Client: My target is an ANR family transcriptional regulator from Enterobacterales: MDKYHQFARIAVKAECDECYLTALQFWQKSIKTKEGYLHREWVNKRIEMCKNKIARKQKNSYQFYAK

My starting antibody Fv is: VH: EVQLVESGGGLVQPGGSLRLSCAASGFNLGIFGMNWVRQAPGKGLEWVGEIKPKEQGSTTHYAESVKGRFTISRDDSKNSLYLQMNSLKTEDTAVYYCARNHVNLNGNSGAGNGLDPWGQGTTVTVSS VL: DIVMTQTPLSLSVTPGQPASISCKSSQSVEDDADTLYLNWVLQKPGQSPQRLIYEASNRDSGVPDRFSGSGSGTDFTLKISRVEAEDVGVYYCMQTLGNPTFGQGTKLEIK

Backbone model:
Amino acid sequence: MDKYHQFARIAVKAECDECYLTALQFWQKSIKTKEGYLHREWVNKRIEMCKNKIARKQKNSYQFYAK
Amino acid sequence: EVQLVESGGGLVQPGGSLRLSCAASGFNLGIFGMNWVRQAPGKGLEWVGEIKPKEQGSTTHYAESVKGRFTISRDDSKNSLYLQMNSLKTEDTAVYYCARNHVNLNGNSGAGNGLDPWGQGTTVTVSS
Amino acid sequence: DIVMTQTPLSLSVTPGQPASISCKSSQSVEDDADTLYLNWVLQKPGQSPQRLIYEASNRDSGVPDRFSGSGSGTDFTLKISRVEAEDVGVYYCMQTLGNPTFGQGTKLEIK
């Protein structure tokens, strides 16, 4: 299995587990591989989705602690 | 605004114990990896240890110089990071900083991380 | 642990002149996706450290463009094209591929 598919498999599993920080990290690793560059448009959409999920989770938790 | 504030430093005798706190505001501390870094008077920066994000199991890792004596923990309900220091030595005298392991959420590439932000530090003096 | 070695350890520069700081790692700080886990941190006198550069070459928000980072593998460089008085402090390279480790620091002074 090439590096792209190794990283993408981990990222997909992490998304299914709602572990969006882990998913983001492995999608970002995957896009830097030779084969990942070929899929970059799709992978960038996954990256943005993960970033949005992290930001939403962060904002909700922050508002709880802040007020 | 993202901020880290350390507290709990002080003067302690060799062999004593001390607990440092790091209060986070502007972000949820459990989402990110967190680190302790220290600086002895007139010296450079030395990593002390880390706690991984909650989703990565909150596992801890330590520098060899403190392993077995220091313990890092997190209290999600208080959004706070702790450093329990036991069996303190004069060599542990330093300013202690907490720092967040940065995740690039805002557009620039890469899974690369660095420590950002850093707290203002709290001073620990271990002396007879 | 990955050992980080900075040169020079001290640097005295006339205002307006360039400065260059070298950082060498005992092993590669690239991961298997070619991400560079190399950072530059500035500690100004009496202040806590602050990140300046991440991933070897990306300036943090608010960092002037006279600062630039470059390098790959084990050899990295921080350059200041025109040193200003506000640039004084100690510069550290730091890697985060493994357990974070720092160079010894380079003290920048104005001549």

Where does it sit?

Consultant: On a mostly helical surface. The heavy chain covers target C19 to T22 and I54 to Y65, while the light chain meets target K3, F7, K29 and K32. Numbering is sequential along each chain. Every structure and binding effect here is computed, not measured.

Client: What about heavy-chain E to D at position 55, V to L at 103 and S to V at 109, with light-chain V to L at 29?

Consultant: Heavy-chain E55, in CDR-H2, hydrogen-bonds to the backbone of target Y20, L21 and T22, and heavy-chain V103 rests against target L21. The others lack steady contacts. The variant is predicted to impair binding. No reliable pose emerges; aspartate may be too short for those bonds.

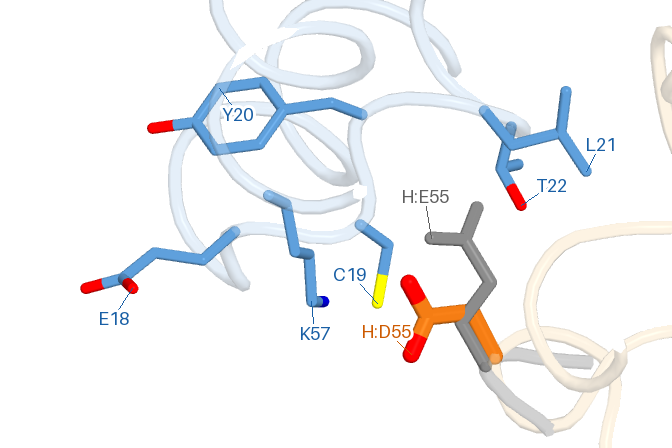
Heavy-chain E to D at position 55, overlaid on the earlier pose, with the old side chain gray, the new orange and target E18 to T22 blue. Each close-up shows one of several predicted models, with close polar atoms joined by dashes; only those that persist from model to model count as bonds in the text.

Client: Heavy-chain N to P at position 104 and G to R at 107 and 110, with light-chain T to V at 35?

Consultant: Those CDR-H3 residues graze target K51 or Q28; light-chain T35 hydrogen-bonds to target K32. This is expected to hurt. Its placement is uncertain, but arginines may suit this lysine-rich surface poorly.

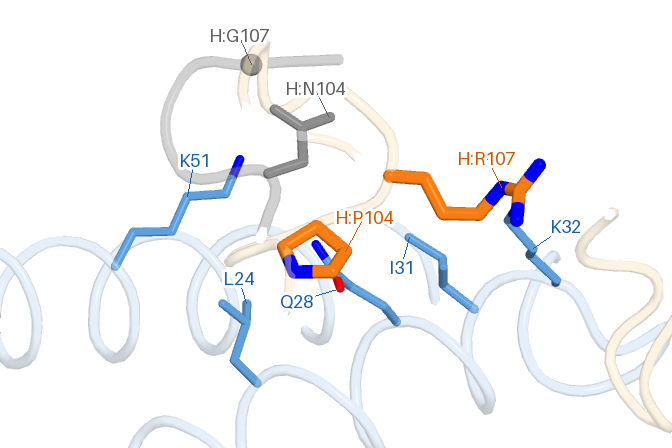
Heavy-chain P104 and R107 overlaid on the earlier pose, near target Q28 and K51.

Client: Heavy-chain F to L at position 27 and I to V at 31?

Consultant: In CDR-H1, F27 brushes target Q58 and Y62, and I31 lies against target K57 and Q58. The pair comes out far ahead in the prediction and becomes the working design. Those contacts persist, while heavy-chain F32 gains target I54 and heavy-chain L105 gains target A55. Smaller side chains may let the loops settle closer.

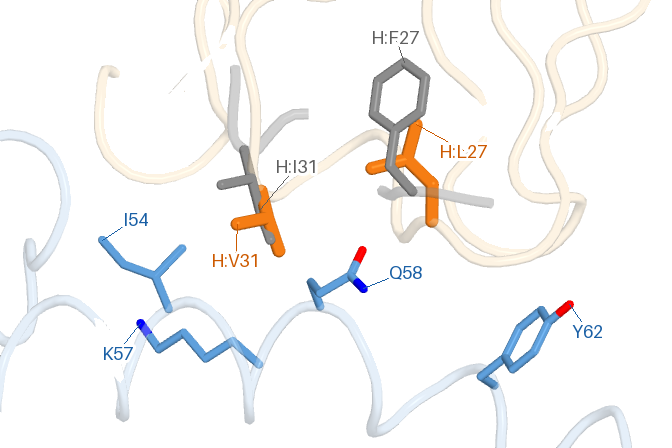
The heavy-chain L27 and V31 substitutions beside target K57, Q58 and Y62.

Client: Heavy-chain G to D at position 26, E to R at 55 and N to D at 106, with light-chain D to N at 31?

Consultant: In that order, they touch target Q58, C19 to T22 and, faintly, K51 and K29. This is predicted to diminish binding sharply. There is no dependable pose, though arginine presumably cannot accept the glutamate's hydrogen bonds.

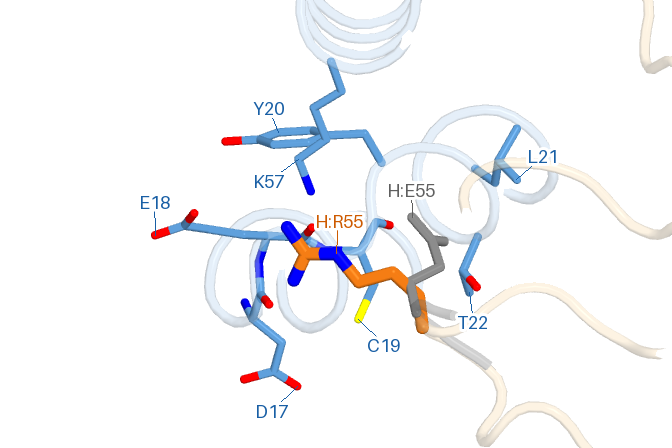
Heavy-chain R55 overlaid on the earlier pose, near target D17 to T22.

Client: Heavy-chain G to K at position 26 and N to D at 104 and 106, with light-chain Y to L at 37?

Consultant: The glycine's backbone bonds to target Q58, both asparagines skim target K51, and the tyrosine has no steady partner. This is predicted to improve binding, so all four join the working design. Heavy-chain K26 adds packing against target Y62, and heavy-chain D104 forms a salt bridge and backbone hydrogen bond with target K51. Either could explain the gain; the other two make no steady contact.

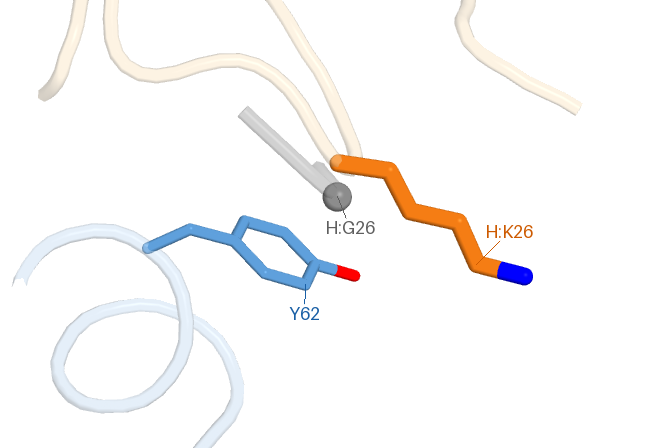
The heavy-chain K26 substitution beside target Y62.

Client: Heavy-chain K to A at position 26, L to V at 27 and S to G at 109, with light-chain A to G at 33?

Consultant: The first two meet target Q58 and Y62, the serine nothing steadily, and the alanine target F7 and K29. The variant comes out behind in the prediction. New backbone bonds appear, but thinner packing at target Y62 and F7 and a lost salt bridge to target K51 probably outweigh them.

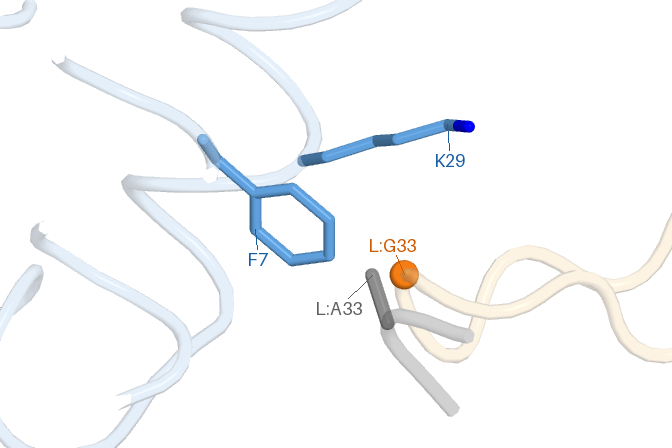
The light-chain G33 substitution beside target F7 and K29.

Client: Heavy-chain L to Q at position 27, P to L at 53 and E to L at 55, with light-chain T to A at 35?

Consultant: The leucine grazes target Q58, the proline and glutamate hold the target L21 region, and the threonine bonds to target K32. This is expected to be a much weaker binder. Its pose is unresolved; losing the glutamate's hydrogen bonds is one plausible cause.

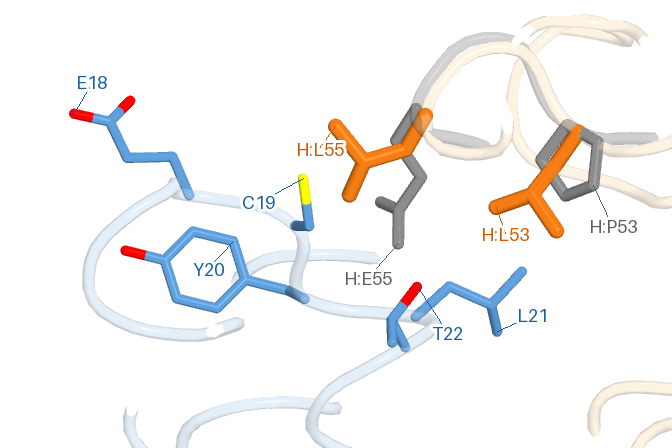
Heavy-chain L53 and L55 overlaid on the earlier pose, near target E18 to T22.

Client: Heavy-chain K to L at position 26 and G to D at 107, with light-chain D to S at 31 and T to W at 35?

Consultant: The lysine meets target Q58 and Y62, the middle two brush target K51 and K29, and the threonine bonds to target K32. This is expected to hurt badly. Tryptophan lies across target Q28, K29 and K32 without that bond, perhaps too bulky for this polar patch.

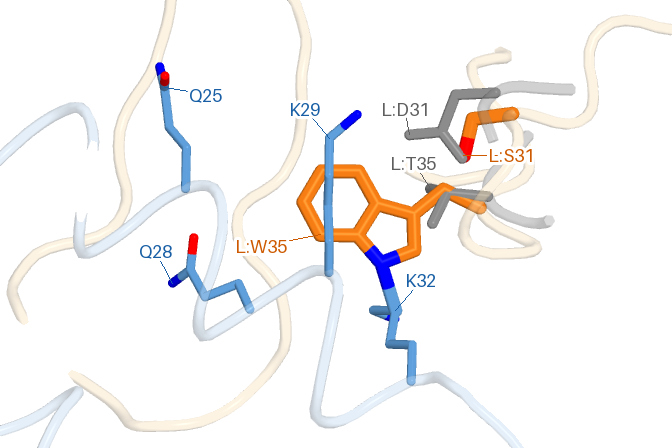
The light-chain S31 and W35 substitutions beside target Q28, K29 and K32.

Client: Heavy-chain V to W at position 31, with light-chain T to E at 35?

Consultant: They contact target K57 and K32 respectively. The pair falls far behind in the prediction. Tryptophan adds target I54 and glutamate bridges to target K32, but heavy-chain K26 and N28 each lose a contact with target Q58, suggesting that bulk displaces CDR-H1.

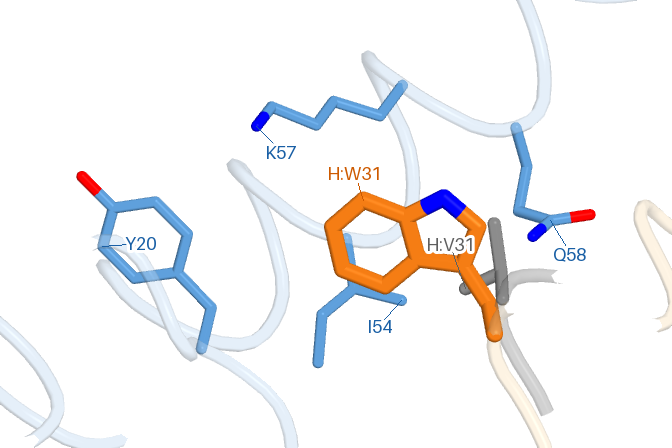
The heavy-chain W31 substitution beside target I54, K57 and Q58.

Client: Heavy-chain P to L at position 53, with light-chain D to E at 32?

Consultant: The proline sits against target L21; the aspartate touches target F7 and salt-bridges to target K29. This is predicted to impair binding severely. Without a trustworthy pose, I can only suspect that one or both replacements are too large.

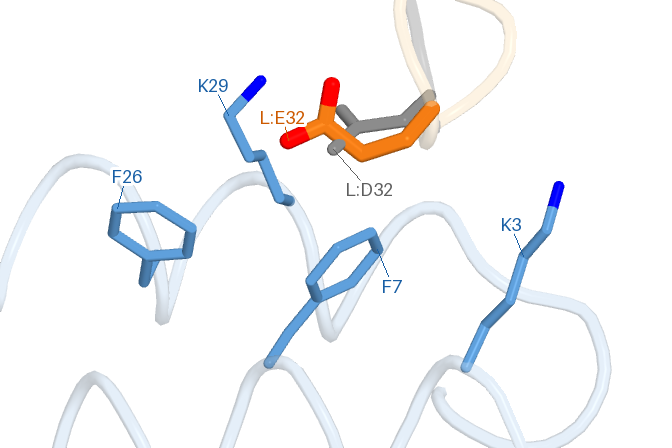
The light-chain E32 substitution beside target K3, F7 and K29.

Client: Heavy-chain L to T at position 27 and L to W at 105?

Consultant: The first skims target Q58 and Y62; the second nestles against target K51, I54 and A55. This is expected to be a weaker binder. Both new residues reach target Q58, while heavy-chain K26 and N28 each lose a contact there, possibly through crowding.

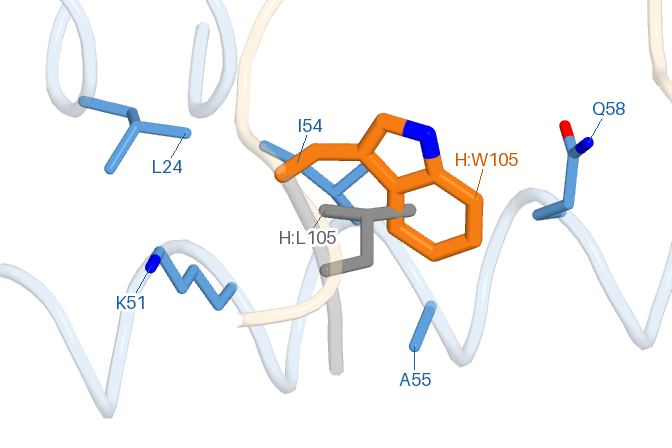
The heavy-chain W105 substitution beside target I54, A55 and Q58.

Client: Light-chain D to T at position 31 and T to D at 35?

Consultant: The aspartate grazes target K29, and the threonine bonds to target K32. The swap is predicted to diminish binding greatly. Light-chain D35 gains a salt bridge to target K32, but light-chain D32 loses its own to target K29, apparently a poor trade.

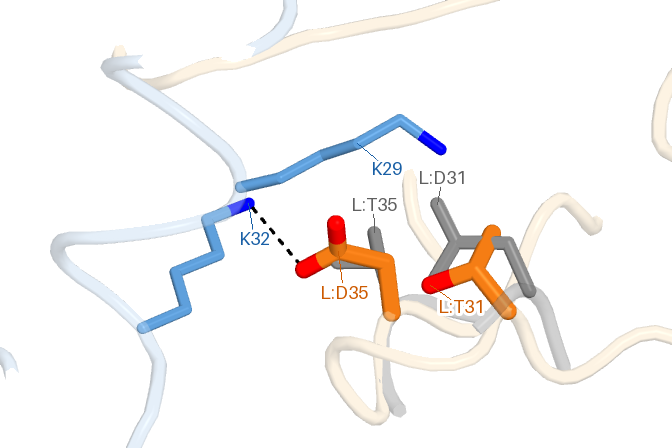
The light-chain T31 and D35 substitutions beside target K29 and K32.

Client: Heavy-chain K to G at position 26 and P to S at 53?

Consultant: They lean on target Y62 and L21 respectively. This is expected to hurt. Both packing contacts fade and heavy-chain E55 loses a hydrogen bond to target T22; any of these could matter.

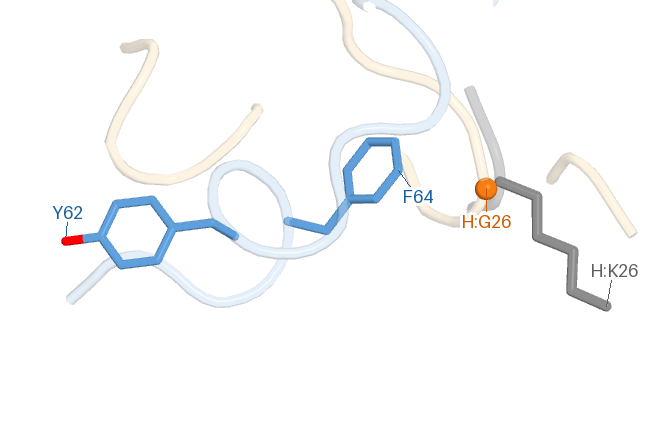
The heavy-chain G26 substitution beside target Y62 and F64.

Client: Heavy-chain K to Y at position 26, E to N at 55 and V to L at 103, with light-chain D to F at 32?

Consultant: Their partners include target Y62, T22, L21 and K29, in that order. The variant comes out far behind in the prediction. It cannot be placed reliably, though removing two well-connected carboxylates is a likely cost.

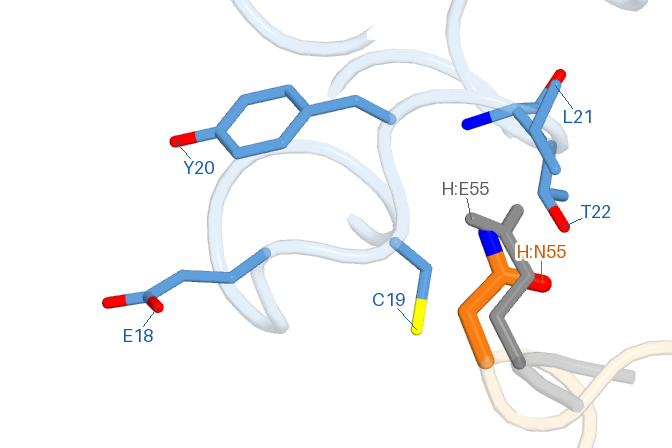
The heavy-chain N55 substitution beside target E18 to T22.

Client: Heavy-chain L to T at position 27, N to Y at 28 and D to S at 104, with light-chain E to F at 55?

Consultant: The leucine brushes target Q58, the asparagine bonds to target Q58 and S61, and the acids pair with target K51 and K32. This is expected to be a far weaker binder. Threonine bonds to target Q58 and tyrosine reaches target Y65, probably too little to replace the asparagine's bonds and both salt bridges.

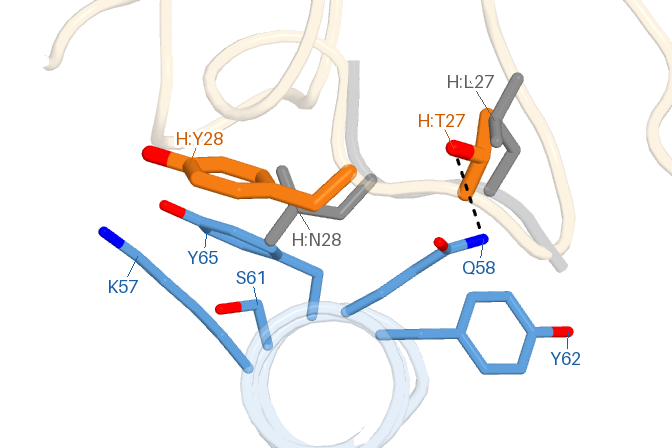
The heavy-chain T27 and Y28 substitutions beside target Q58, S61 and Y65.

Client: Heavy-chain L to F at position 27 and E to D at 55?

Consultant: The leucine lightly touches target Q58 and Y62; the glutamate grips target C19 to T22. This is predicted to impair binding heavily. Aspartate keeps only target C19, supporting the idea that reach matters. Phenylalanine presses on target Q58 while its neighbours lose contacts, so both substitutions may contribute.

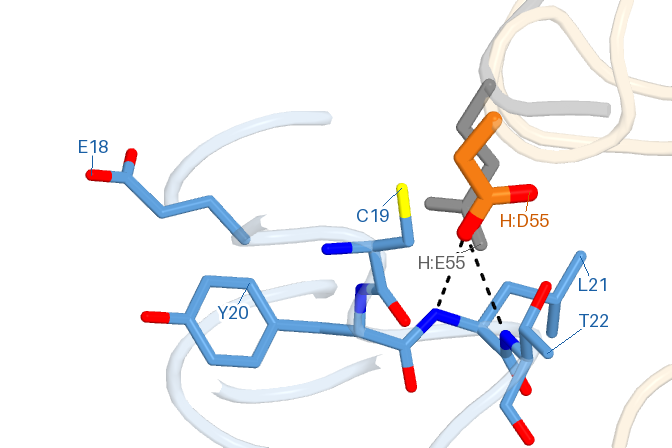
The heavy-chain D55 substitution beside target E18 to T22.

Client: Which design is best overall?

Consultant: The one carrying heavy-chain K26, L27, V31, D104 and D106 with light-chain L37. It is expected to be a much stronger binder than the start, with moderate confidence in its interface: VH: EVQLVESGGGLVQPGGSLRLSCAASKLNLGVFGMNWVRQAPGKGLEWVGEIKPKEQGSTTHYAESVKGRFTISRDDSKNSLYLQMNSLKTEDTAVYYCARNHVDLDGNSGAGNGLDPWGQGTTVTVSS VL: DIVMTQTPLSLSVTPGQPASISCKSSQSVEDDADTLLLNWVLQKPGQSPQRLIYEASNRDSGVPDRFSGSGSGTDFTLKISRVEAEDVGVYYCMQTLGNPTFGQGTKLEIK

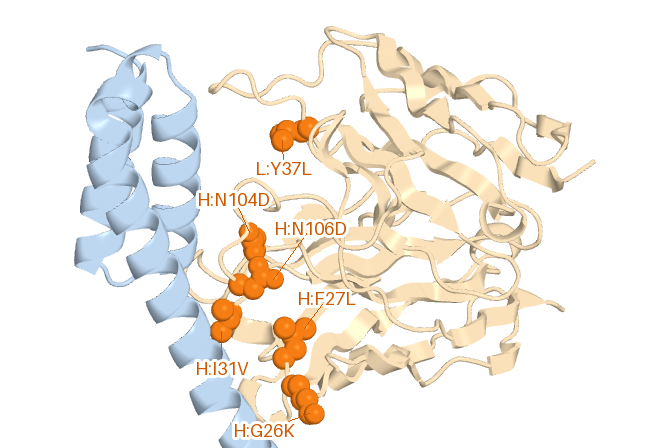
The final complex, with the target pale blue, the binder pale orange and substituted side chains as orange spheres.

Client: What does this target want from a binder?

Consultant: The substitutions come in groups, so individual preferences are inferences. On the heavy chain, the predictions favor glutamate at 55 to reach the backbone of target Y20 to T22, with compact proline at 53 and valine at 103 against target L21. Along the target helix from K51 to Y62, they favor heavy-chain lysine at 26 for packing, asparagine at 28 for hydrogen bonds, aspartate at 104 for a salt bridge, and modest aliphatic side chains at 27, 31 and 105.

On the light chain, they favor acidic D32 and E55 facing target K29 and K32, with small A33 and hydrogen-bonding T35. They disfavor replacing heavy-chain E55, introducing large aromatics at these contacts, and gaining a new salt bridge at the expense of established interactions.